# Editing a minibinder against a CHAD domain-containing protein

The target is a CHAD domain-containing protein from Actinobaculum.

Target sequence: MAAKLAVATFAKERRPMGKIRLIRQVFKLAKRLGPAALIVATKYGPKLQELIKSNPTAVNKITDRLHQVVQSKEQNSNSPKGLAERTRVLKEQVTYLYASANTAEVAKQASEWRAKLDSIDRSIPVLAAMSRSKRGPERKALSKRLDALSEEIMAASLADDIEDAEFEEEWKNRAE

Starting binder sequence: SDEEEFRRLTKAYHELVDQLRKADKEELEEIFEKYDEVAAELIRVLIRMFEKGRSPIPSDPEGAEELEAEVRELRRR

All structures and binding effects here are computed by a model, not measured.

## Round 1: D36Y+L46N

D36Y+L46N gives a large predicted loss against the starting design, the first baseline. Both positions lie on binder helix 2. D36 hydrogen-bonds to the backbone of target S131 and rests against K134, while L46 meets target S119. The model cannot place the variant reliably, and the effects of a bulky ring at 36 and a polar group at 46 cannot be separated. Neither edit is kept.

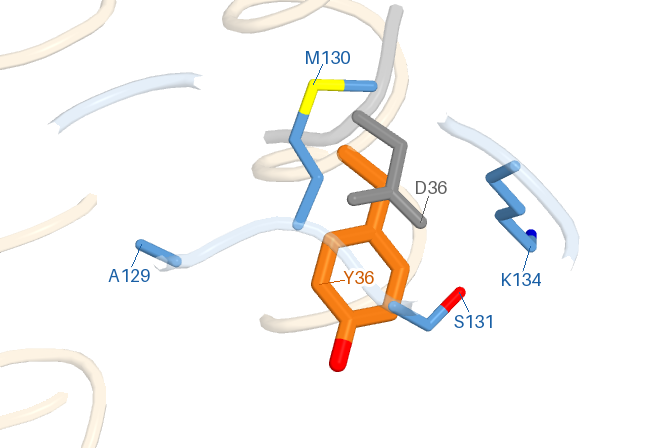
D36Y near target A129, M130, S131 and K134, with the old side chain in gray, the new one in orange and target residues in blue. Here and below, any dashes link polar atoms that lie close in one sampled model; the text goes by what most predictions agree on, which may be fewer bonds.

## Round 2: R44Y

R44Y is predicted to weaken binding greatly, so the baseline stays. On binder helix 2, R44 forms a salt bridge with target E138. Tyrosine has no positive charge to offer that carboxylate, which probably explains the loss, although the variant's placement is too uncertain to show new contacts.

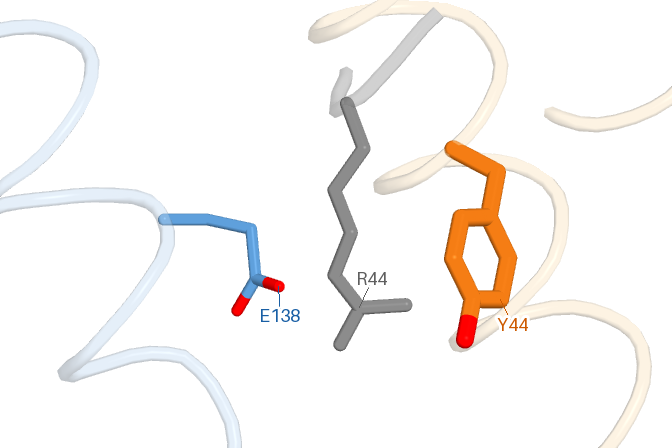
R44Y and target E138, with the variant laid onto the baseline's pose.

## Round 3: E51D

E51D brings a large predicted gain and becomes the baseline. E51, on binder helix 2, has no consistent partner, whereas D51 forms a salt bridge with target R145. The charge is unchanged, so the shorter, less flexible side chain presumably holds it in a better position. Binder L42 and I43 also gain contact with target V126, and I43 with S123. In exchange, binder Y35 lets go of target V126 and M130, and binder A40 of target E138.

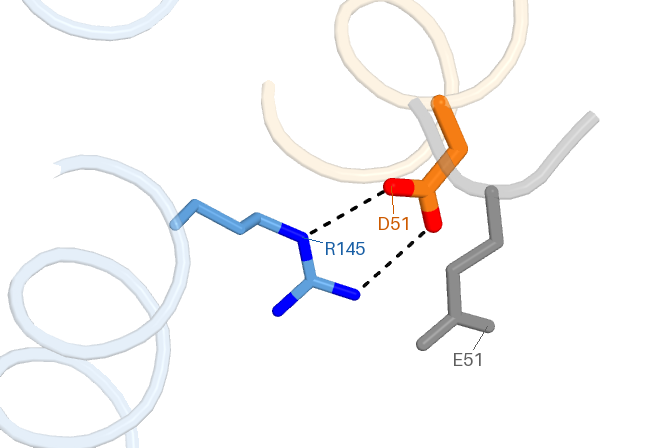
E51D beside target R145.

## Round 4: I57P+P61Y

I57P+P61Y is predicted to be neutral and is not carried forward. Neither of these binder loop positions engages the target consistently in the baseline. In the variant, the backbone of P57 hydrogen-bonds to target R122, and Y61 lies against target R122 and V126, while binder S55 leaves target A115. Added contacts do not necessarily improve a prediction.

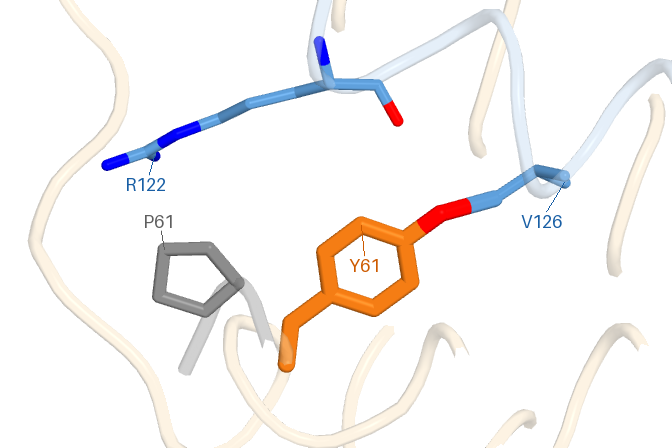
P61Y with target R122 and V126, the old binder laid onto the new pose.

## Round 5: D36E

D36E is far inferior by the score and is dropped. Binder E36 keeps the hydrogen bond to the backbone of target S131 and adds another to that serine, but it touches target K134 without the salt bridge that D36 makes. Binder L42, R54 and P56 also lose their contacts with target V126, S119 and D118, respectively. One extra methylene appears to be too much for this site, even with the charge conserved.

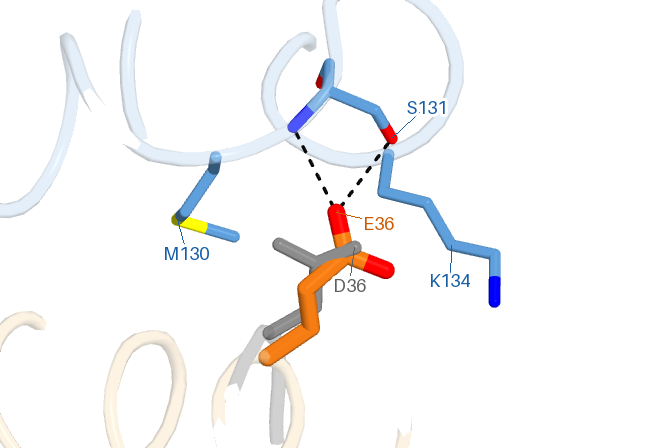
D36E beside target M130, S131 and K134.

## Round 6: R44H+L46Q

With R44H+L46Q, the design is less likely to bind, by the model. Binder H44 still reaches target E138, but a hydrogen bond replaces the salt bridge. Binder Q46 hydrogen-bonds to target S123, where leucine had nestled against R122 and S123, and nearby binder L42 loses target V126. The hydrogen bonds may be poor compensation for a charge pair and nonpolar packing, though neither edit is isolated. The baseline stands.

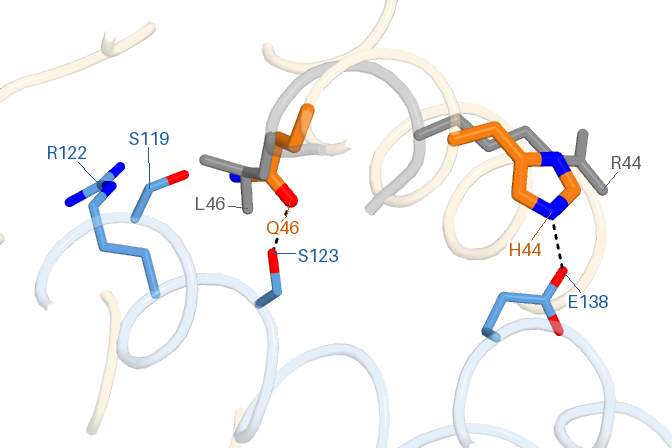
L46Q and R44H with target S119, R122, S123 and E138.

## Round 7: S55W+R75S

S55W+R75S is predicted to be deleterious and is set aside. In the binder loop, W55 leans on target K116, where serine had met A115. On helix 3, R75 hydrogen-bonds to the backbone of target A129 and contacts M130 and S131. S75 does none of this, probably for lack of reach. Binder Y35 regains target V126 and M130, but other contacts on helix 2 and the loop disappear.

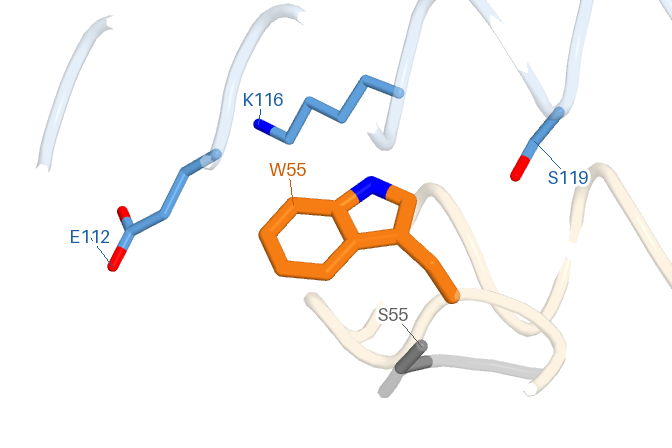
S55W near target E112, K116 and S119, the old binder laid onto the new pose.

## Round 8: I47Q+E68V

I47Q+E68V produces a large predicted loss, leaving the baseline unchanged. I47, on binder helix 2, sits against target L142 and R145, and E68, on helix 3, lies along target P125, A128 and A129. No dependable complex emerges for the variant. A polar amide beside L142 or a shorter, uncharged side chain at 68 could each be responsible.

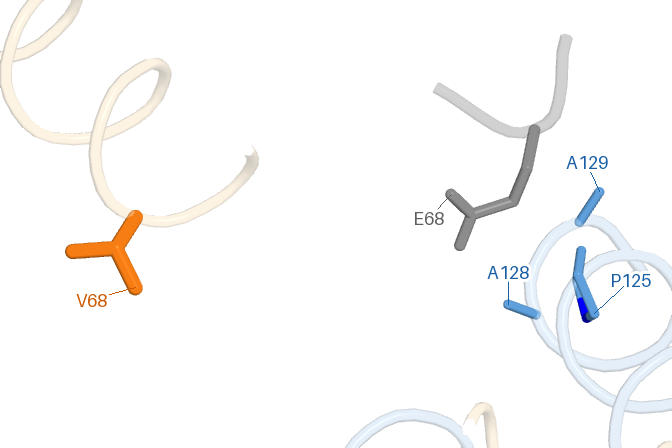
E68V with target P125, A128 and A129, the variant laid onto the baseline's pose.

## Round 9: L28A+P61Y

L28A+P61Y is predicted to strengthen binding, and both edits join E51D in the baseline. Position 28, on binder helix 2, has no lasting target contact before or after. In the loop, Y61 reaches target R122, which proline does not reliably do. Binder E33 gains a salt bridge with target K134, and binder P56 loses target D118. An aromatic ring suits an arginine neighbour, but P61Y was also part of the neutral pair in round 4, so it cannot take sole credit.

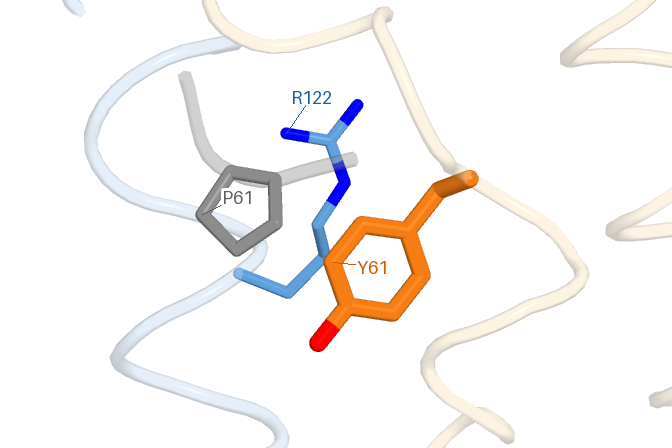
P61Y and target R122, the old binder laid onto the new pose.

## Round 10: M49A+E68W

M49A+E68W makes the design much less likely to bind, by the model, and is discarded. M49, on binder helix 2, only grazes target S119. Binder E68 now forms a salt bridge with target R122 and contacts P125, V126 and A129. The variant has no trustworthy placement. Replacing this well-connected acid with a bulky ring seems the likelier cause, but M49A may contribute.

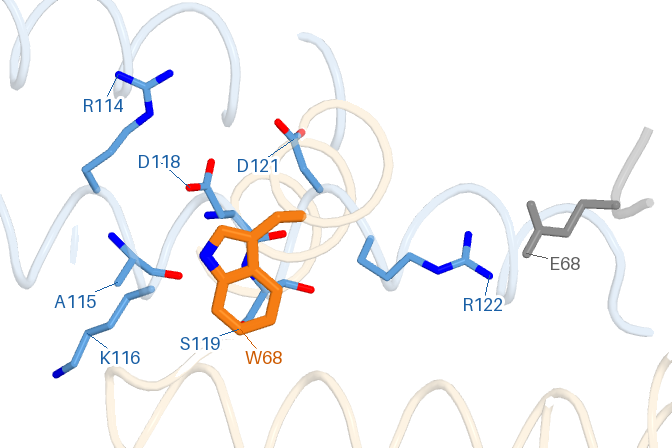
E68W laid onto the baseline's pose, with target residues including K116, D118, S119 and R122.

## Round 11: G53D+R75H

G53D+R75H is predicted to be strongly deleterious, so the baseline holds. In the binder loop, G53 merely brushes target E112, A115 and K116, and D53 makes a salt bridge with K116. Binder H75, however, loses arginine's hold on target A129 and S131. The binder shifts, and L42, I43 and L46 each give up a contact. As in round 7, a new loop contact apparently cannot offset what is lost elsewhere.

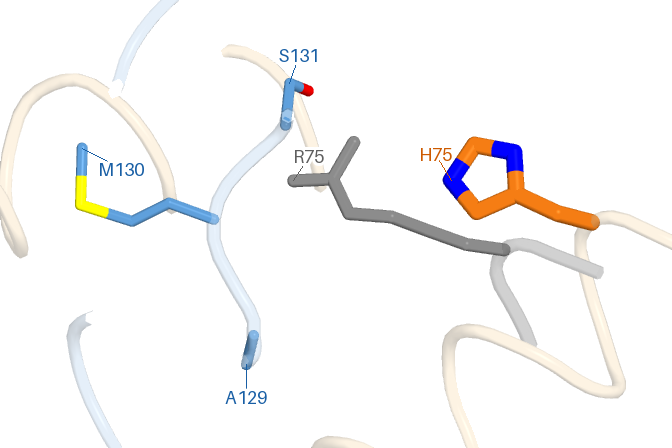
R75H near target A129, M130 and S131.

## Round 12: Y13E+S55G

Y13E+S55G is superior by the score, and both edits enter the baseline. On binder helix 1, Y13 has no regular partner at this stage, whereas E13 forms a salt bridge with target R122. In the loop, G55 only skims target A115 and S119, where serine had rested on A115. Binder P56 regains target D118, and binder E65 meets target P125. The gain could come from the charge pair, a more flexible loop, or both.

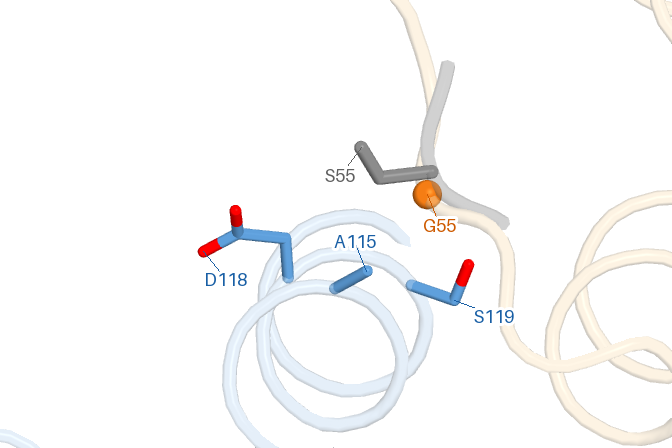
S55G beside target A115, D118 and S119.

## Round 13: D36M

D36M is predicted to weaken binding sharply and is not kept. Methionine's side chain cannot reproduce the hydrogen bond from binder D36 to the backbone of target S131, nor complement the charge of K134. The model finds no convincing arrangement for the complex. Together with round 5, this suggests that the site needs both a carboxylate and a short side chain.

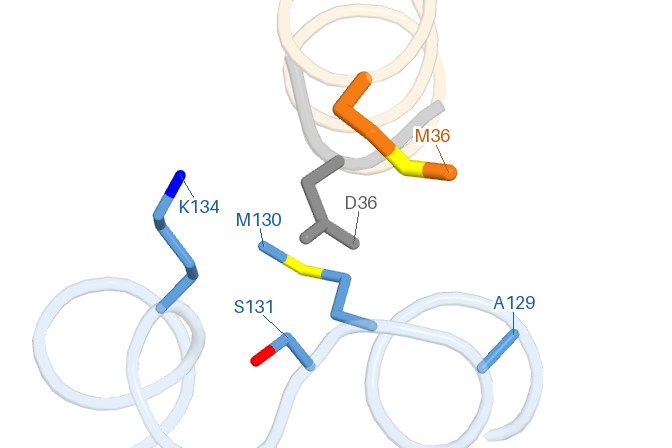
D36M with target A129, M130, S131 and K134, the variant laid onto the baseline's pose.

## Round 14: Y35N+D51S

Y35N+D51S registers a large predicted loss, and the baseline remains. On binder helix 2, Y35 presses against target A129, which the smaller N35 scarcely reaches. Binder S51 keeps a hydrogen bond to target R145 but gives up the salt bridge. The binder moves, and its F6 and E13 part from target R122. The result fits the value of D51 seen in round 3, though losing the ring at 35 may matter too.

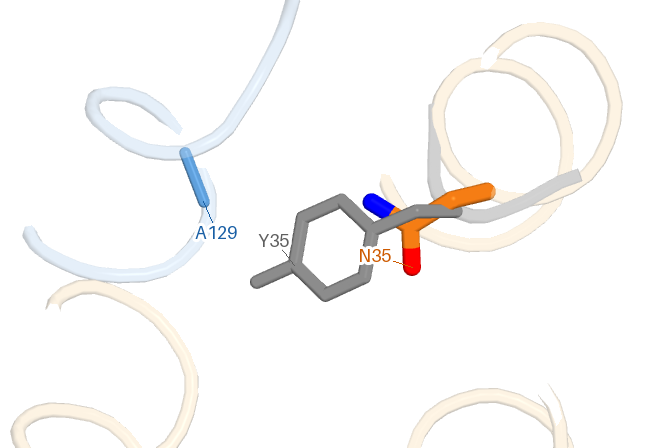
Y35N beside target A129.

## Round 15: D36Q+L46F

D36Q+L46F is far inferior by the score and is rejected. Binder Q36 keeps the hydrogen bond to the backbone of target S131 but carries no charge. Binder F46 spreads over target S119, I120, S123 and L142, where leucine had met R122 and S123. The binder settles differently, again separating its F6 and E13 from target R122. Either the missing charge or the larger ring could be displacing it.

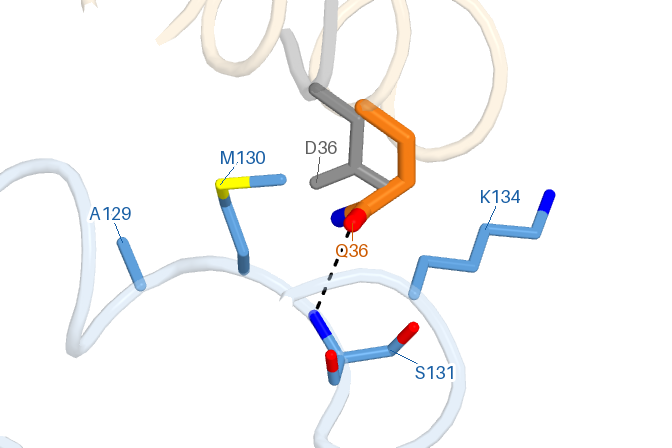
D36Q near target A129, M130, S131 and K134.

## Round 16: R54L

R54L leaves predicted binding essentially unchanged, so the baseline keeps arginine. This binder loop residue hydrogen-bonds to target S119 through its backbone, and L54 does the same. A main-chain contact can survive a very different side chain, which plausibly explains the tolerance.

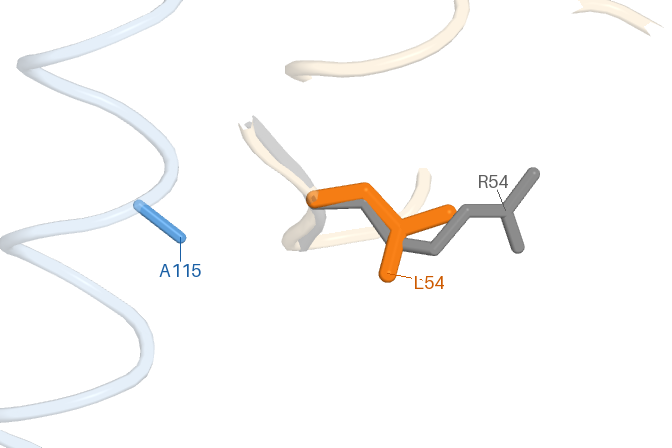
R54L near target A115.

## Round 17: I47V+E65W

I47V+E65W is predicted to be neutral and is not adopted. On binder helix 2, V47 stays against target R145 but no longer reaches L142. On helix 3, W65 loses glutamate's contact with target P125. Both lost contacts seem dispensable, unless the edits have offsetting effects.

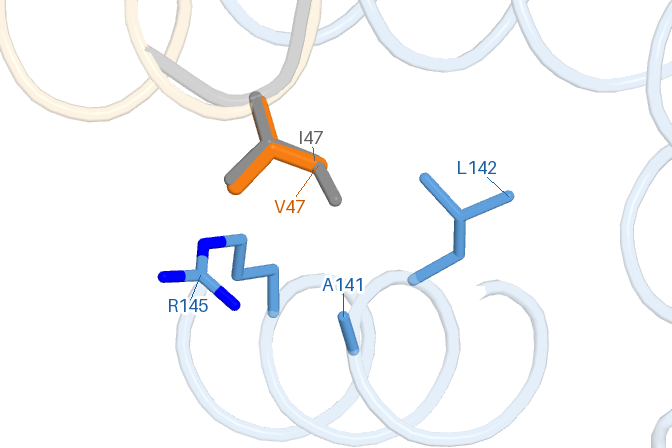
I47V with target A141, L142 and R145.

## The best design and what the predictions favor

The best design carries Y13E+L28A+E51D+S55G+P61Y. It is far superior to the start by the score, and its interface is confidently modelled.

Final binder sequence: SDEEEFRRLTKAEHELVDQLRKADKEEAEEIFEKYDEVAAELIRVLIRMFDKGRGPIPSDYEGAEELEAEVRELRRR

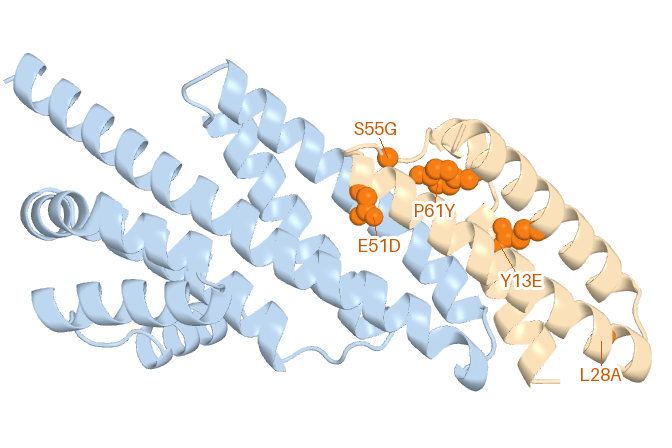
The final complex, with the target in pale blue, the binder in pale orange and side chains that differ from the start as orange spheres.

The predictions favor a binder whose helix 2 lays a nonpolar strip (A39, L42, I43, L46, I47 and F50) against target residues including I120, V126, L127, M130 and L142, with precisely placed charges alongside. Single edits give the clearest evidence for those charges: aspartate at 36 for target S131 and K134, arginine at 44 for target E138, and aspartate at 51 for target R145. At both 36 and 51, glutamate is predicted to be much poorer.

Paired edits give more tentative support to leucine at 46, tyrosine at 35 against target A129, and arginine at 75 reaching the backbone of A129. They also favor surrounding target R122 with acidic and aromatic groups, here binder E13, E68 and Y61.

Binder position 54 tolerates leucine, and 47 and 65 tolerate valine and tryptophan together. The predictions argue against lengthening or neutralizing D36, putting polar amides into the nonpolar strip, or giving up R44, E68 or R75, even where new contacts appear elsewhere.